# Fitting an antibody to small, acid-soluble spore protein I

How can one binder suit a surface where acidic and basic side chains lie beside a nonpolar patch? That is the problem posed by this largely helical site on small, acid-soluble spore protein I from Bacillales. The binder is an antibody Fv. All structures are modelled, and every verdict on binding is a prediction drawn from them, not a measurement.

Target: MDLNLRHAIMQNVANNTKEQLEDTIEDAIQRGEEKYLPGLGVLFEAIWNHASEQQKDEMLATLEQAVKQQA

Starting Fv: VH: QVQLVQSGAEVKKPGASVKVSCKASGYNITEYATNWMRQAPGQGLEWMGWILPNYDRIKYADKFQGRVTFTLDTSISTAYMELSRLRSDDTAVYYCARSPPSLKTAGDYWGQGTLVTVSS VL: DVVMTQSPLSLPVTLGQPASISCRSSQSVVDFMGDTLLHWYLQKPGQSPQLLIYKVSNRFSGVPDRFSGSGSGTDFTLKISRVEAEDVGVYYCMQGQRYPYTFGQGTKLEIK

Binder residues carry H: or L: for the heavy or light chain, and target residues have no prefix. Numbering is sequential along each chain. The parent is the best design so far.

At the start, H:R57, H:K59 and H:K104 form salt bridges in the acidic region around D23 and D27. L:D31 and L:D35 pair with R31, while L:F32 lies against T24, A28, G39, L40 and L43.

## 1. H:Y55R/H:R57W/H:L103E

Q: In CDR-H2, H:Y55 rests on Q30, while H:R57 bridges to D23 and D27 and contacts E26 and Q30. H:L103 in CDR-H3 has no lasting partner. What does replacing all three do?

A: The mutant is predicted to bind better and becomes the parent. H:W57 lies across E26, D27 and Q30, H:R55 hydrogen-bonds to the Q30 backbone, and H:E103 makes a backbone hydrogen bond with R31. H:P101 and L:Y101 also gain bonds to R31, though H:S102 loses its own. A broad ring may compensate for the lost salt bridges, but no single mutation can take the credit.

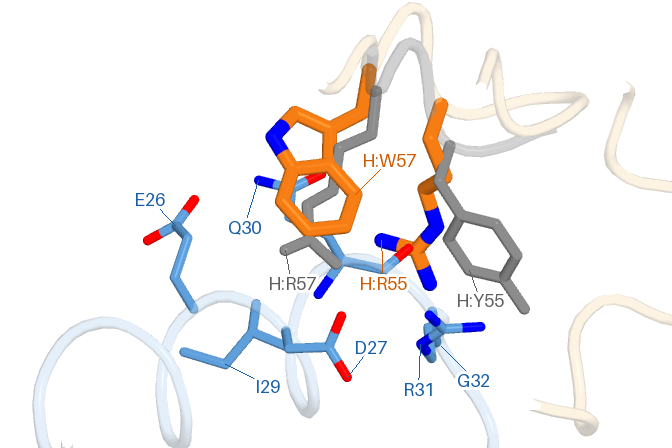
H:R57W and H:Y55R near E26, D27 and Q30, with old side chains gray, new ones orange and target residues blue. Only one of the repeated predictions is pictured each time, with dashes for its possible hydrogen bonds; the text follows the consensus of the predictions, so the two can differ.

## 2. H:S102H/L:D31L/L:F32D

Q: H:S102 contacts E33 and K35. In CDR-L1, L:D31 grazes N12, and L:F32 sits among T24, A28, Y36, G39 and L43. How does this combination fare?

A: It ranks far lower, and the model cannot place it reliably. Putting a carboxylate in a largely nonpolar patch is a plausible cause, although the other mutations may contribute.

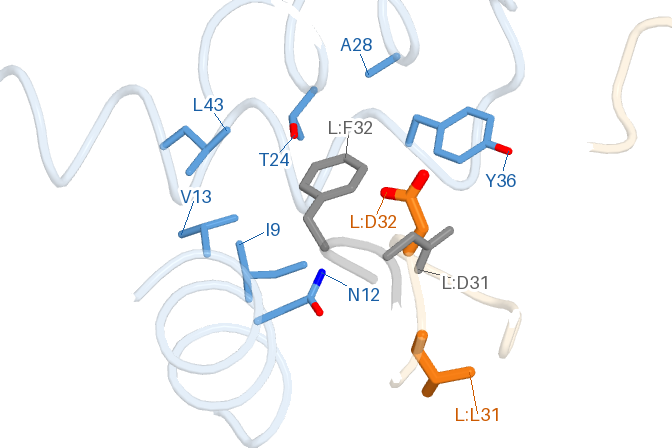
L:F32D and L:D31L with N12, A28, Y36 and L43.

## 3. L:F32Y

Q: L:F32 occupies that patch and makes a backbone hydrogen bond with N12. What follows from adding a hydroxyl?

A: Predicted binding is far weaker. Tyrosine keeps most of the contacts and bonds to the Y36 backbone, while L:M33 loses touch with Y36. These changes hardly explain so large a drop. Perhaps the hydroxyl is costly to bury or crowds the site.

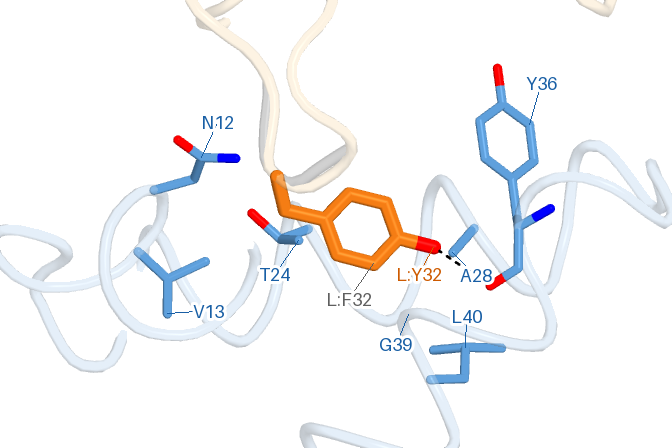
L:F32Y among T24, A28, Y36 and G39.

## 4. L:R98L

Q: L:R98 in CDR-L3 hydrogen-bonds to N16 and leans on Q20. How does leucine compare?

A: The mutation is predicted to be tolerated, with no clear gain, so the parent stays. Leucine keeps the Q20 contact and gives up N16, suggesting that the charge and hydrogen bond bring little net benefit.

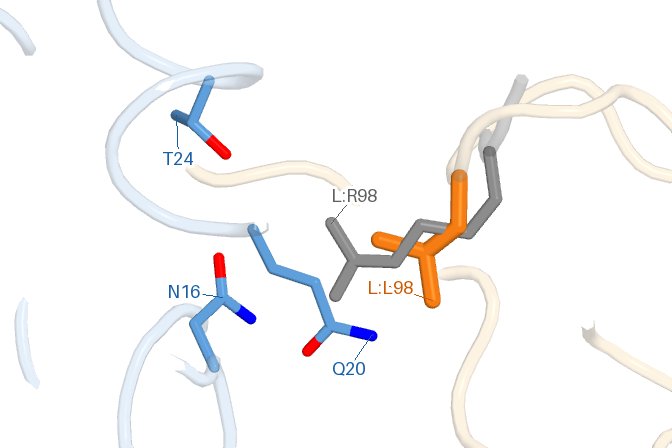
L:R98L beside N16, Q20 and T24.

## 5. H:A33Y/H:W57R/L:Y99H

Q: H:A33 in CDR-H1 makes no persistent contact, H:W57 covers E26, D27 and Q30, and L:Y99 hydrogen-bonds to D27 and R31. Where does this mutant rank?

A: It ranks lower than the parent. H:R57 forms a salt bridge with D23, L:H99 bonds to D23 instead of D27 and R31, and H:Y33 only brushes D27 and Q30. H:P101 and L:Y101 lose their bonds to R31. New salt bridges apparently fail to offset the thinner network around D27 and R31.

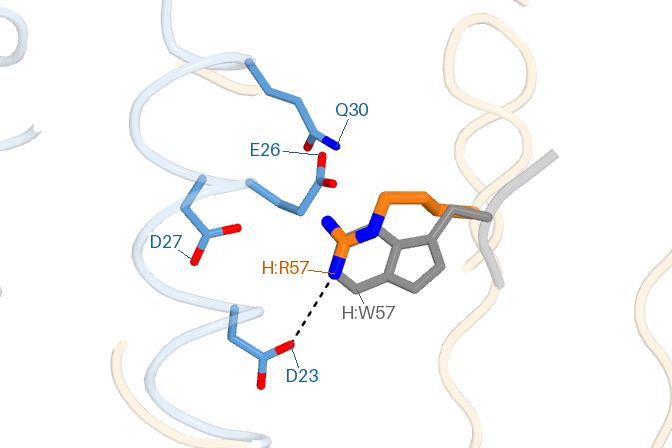
H:W57R with D23, E26, D27 and Q30.

## 6. H:K104R/L:R98I/L:Y99D

Q: H:K104 pairs with D27 and lies along R31, L:R98 meets N16 and Q20, and L:Y99 bonds to D27 and R31. What happens when all three change?

A: This mutant is predicted to bind far worse. H:R104 keeps the salt bridge but brings its charge near R31, and L:I98 scarcely reaches Q20. L:D99 loses the tyrosine's bonds and sits near acidic D23. Repulsion and lost hydrogen bonds probably act together.

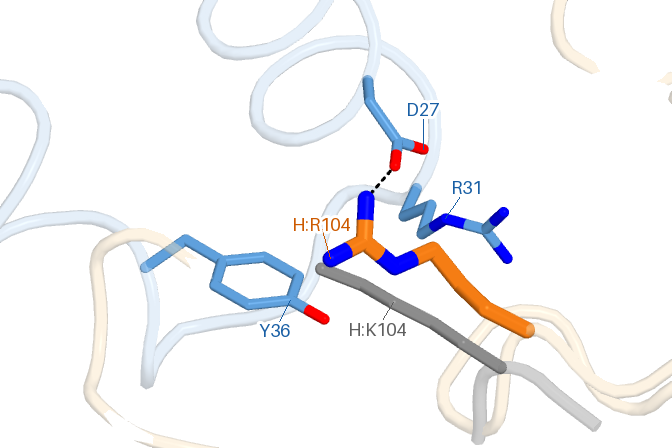
H:K104R near D27, R31 and Y36.

## 7. L:D31R

Q: L:D31 has only a glancing contact with N12 in the parent. What does reversing its charge do?

A: The reversal is predicted to be highly damaging, and no trustworthy pose emerges. The parent's contacts do not explain this. Since L:D31 pairs with the target's R31 in the starting design, arginine here may meet repulsion from nearby basic residues.

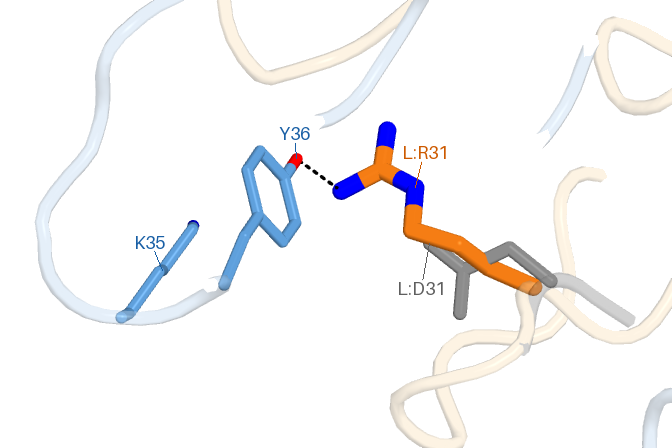
L:D31R with K35 and Y36.

## 8. H:T105Q/L:R98F

Q: H:T105 in CDR-H3 has no regular partner, while L:R98 contacts N16 and Q20. How do glutamine and phenylalanine fare?

A: The pair is predicted to be advantageous and is carried forward. L:F98 rests against Q20 without the N16 bond, and H:Q105 stays unengaged. The ring may cover Q20 better than leucine does in mutant 4, but an indirect effect of H:T105Q cannot be excluded.

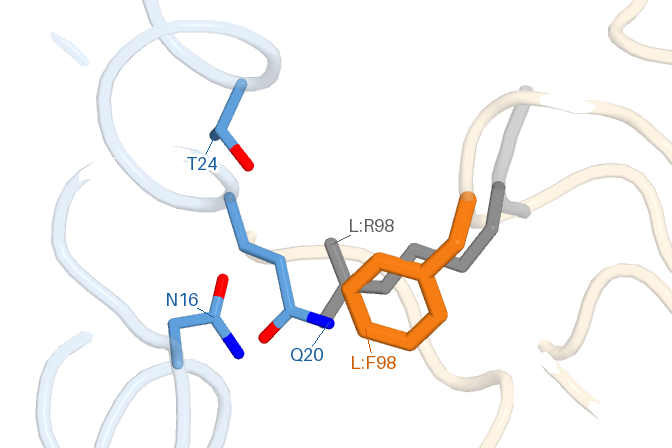
L:R98F beside N16, Q20 and T24.

## 9. L:F32V

Q: In the new parent, L:F32 touches I9, T24, A28, Y36, G39 and L43. What is the effect of a smaller nonpolar side chain?

A: Predicted binding is weaker. Valine keeps the backbone bond with N12 and contacts V13, G39 and L43, but no longer reaches I9, T24, A28 or Y36. It probably fills too little of the patch.

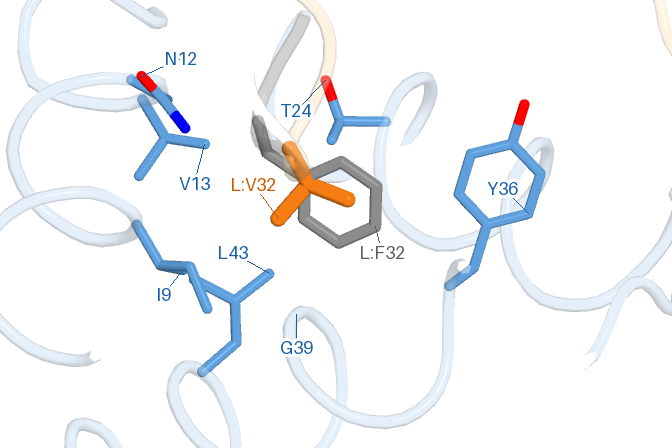
L:F32V among I9, V13, T24, Y36 and L43.

## 10. L:M33I/L:L37K

Q: In CDR-L1, L:M33 lies against I9 and Y36, and L:L37 has no consistent contact. Does the ranking move?

A: It stays about level, and the parent is retained. L:I33 contacts K35 and Y36, while L:K37 skims Y36. L:D35 gains a salt bridge with K35 as L:Y101 loses its bond to R31, so gains and losses may cancel.

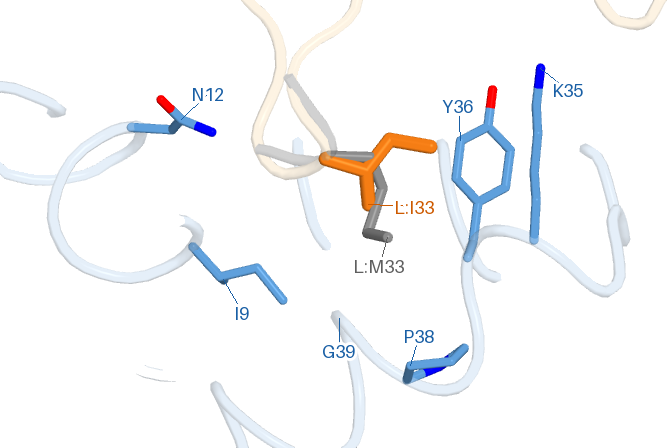
L:M33I near I9, K35 and Y36.

## 11. L:Y99H

Q: L:Y99 lies over D23 and D27 and hydrogen-bonds to D27 and R31. What does histidine do on its own?

A: It is predicted to be harmful. Histidine bonds to D23 but loses D27 and R31, suggesting that tyrosine's longer reach matters. This may also explain part of the drop in mutant 5.

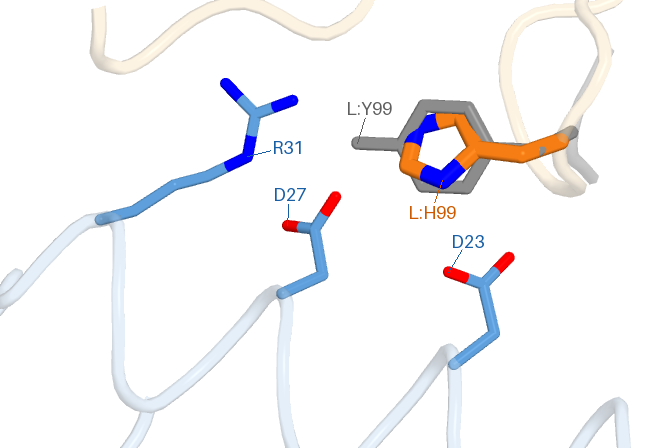
L:Y99H with D23, D27 and R31.

## 12. L:F32Q/L:D35Y

Q: L:F32 spans the patch from I9 to L43, while L:D35 now only grazes K35. What comes of removing one ring and adding another?

A: The mutant is predicted to bind worse. L:Q32 keeps N12, T24 and Y36 but loses I9, A28, G39 and L43, and L:Y35 settles against K35 and Y36. Lost nonpolar contact is the likely cost, though the two effects are not separated.

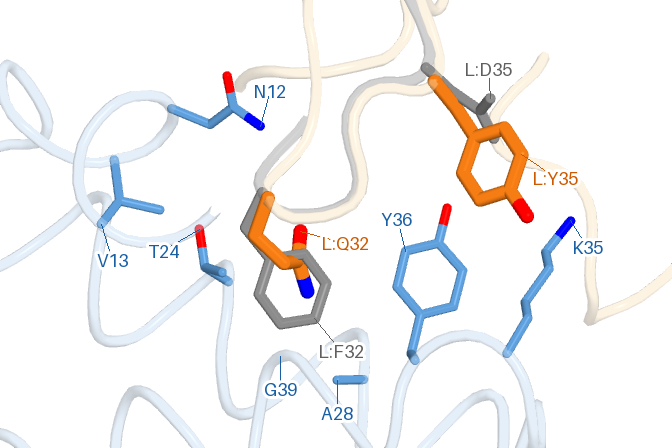
L:F32Q and L:D35Y with T24, A28, K35 and Y36.

## 13. L:M33I

Q: L:M33 contacts I9 and Y36. How does isoleucine fare without L:L37K?

A: The mutation is predicted to be harmless, ranking about level, and is not kept. Isoleucine again trades I9 for K35. The target's K35 gains a salt bridge with L:D35 but also lies near positive L:K55, which may offset it.

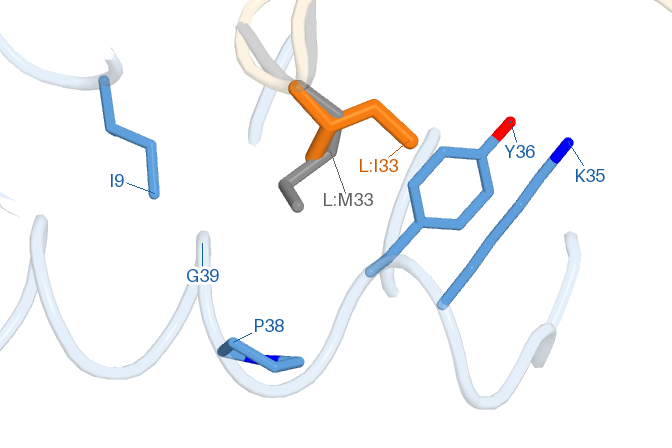
L:M33I beside I9, K35, Y36 and P38.

## 14. H:R55Y/H:W57R/L:F98R

Q: H:R55 bonds to the Q30 backbone, H:W57 covers D27 and Q30, and L:F98 rests on Q20. What if all three revert to their starting residues?

A: The mutant ranks far lower. H:Y55 makes only faint contact with Q30 and R31, H:R57 leaves D27 and bonds to the backbone of I29 and Q30, and L:R98 regains N16. The parent's three residues appear important as a group, since keeping H:E103 and H:Q105 does not preserve its rank.

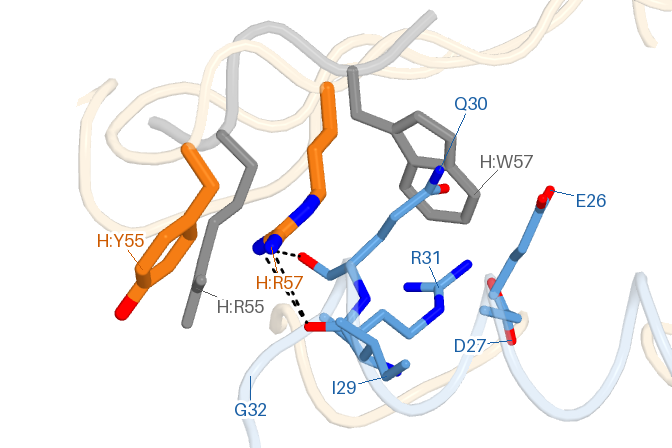
H:W57R and H:R55Y near D27, I29, Q30 and R31.

## 15. H:A33L

Q: H:A33 has no stable contact with the target. What does a longer aliphatic side chain change?

A: Predicted binding is stronger, and the mutation is kept. Leucine itself only brushes R31, but H:W57 and H:P101 now press against that residue. H:S102 gains a backbone bond with K35, while L:M33 loses I9. Leucine may act mainly by supporting the neighboring loops.

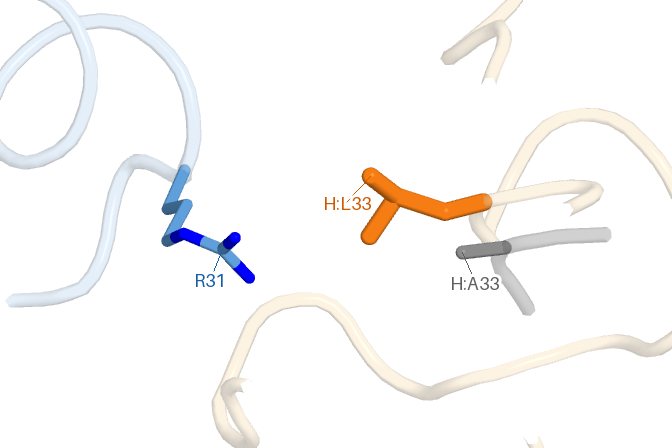
H:A33L beside R31.

## The resulting design

Mutant 15 is the best overall and ranks far higher than the start. It carries H:A33L/H:Y55R/H:R57W/H:L103E/H:T105Q/L:R98F, and its interface is modelled with confidence.

Final Fv: VH: QVQLVQSGAEVKKPGASVKVSCKASGYNITEYLTNWMRQAPGQGLEWMGWILPNRDWIKYADKFQGRVTFTLDTSISTAYMELSRLRSDDTAVYYCARSPPSEKQAGDYWGQGTLVTVSS VL: DVVMTQSPLSLPVTLGQPASISCRSSQSVVDFMGDTLLHWYLQKPGQSPQLLIYKVSNRFSGVPDRFSGSGSGTDFTLKISRVEAEDVGVYYCMQGQFYPYTFGQGTKLEIK

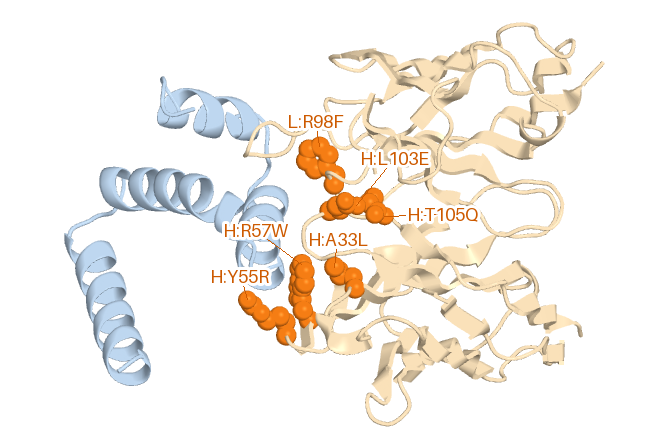
The final complex, with the target pale blue, the binder pale orange and side chains that differ from the start as orange spheres.

## What this target wants

The predictions favor L:F32 in the patch formed by T24, A28, Y36, G39 and L43, and L:Y99 reaching D27 with a hydrogen bond. Around Q30 and R31, they favor the broad ring of H:W57 together with H:R55, and aliphatic H:L33 nearby. H:P101, H:E103 and L:Y101 supply hydrogen bonds to R31, while H:K59 provides a positive partner for D23.

There is more latitude at L:33, which accepts methionine or isoleucine, and at L:98, where leucine is tolerated and phenylalanine is favored in company with H:T105Q.

The predictions argue against a smaller or more polar residue at L:32, histidine at L:99 and arginine at L:31. Less directly, they discourage placing like charges beside D23 or R31, or giving up the ring at H:57 for arginine.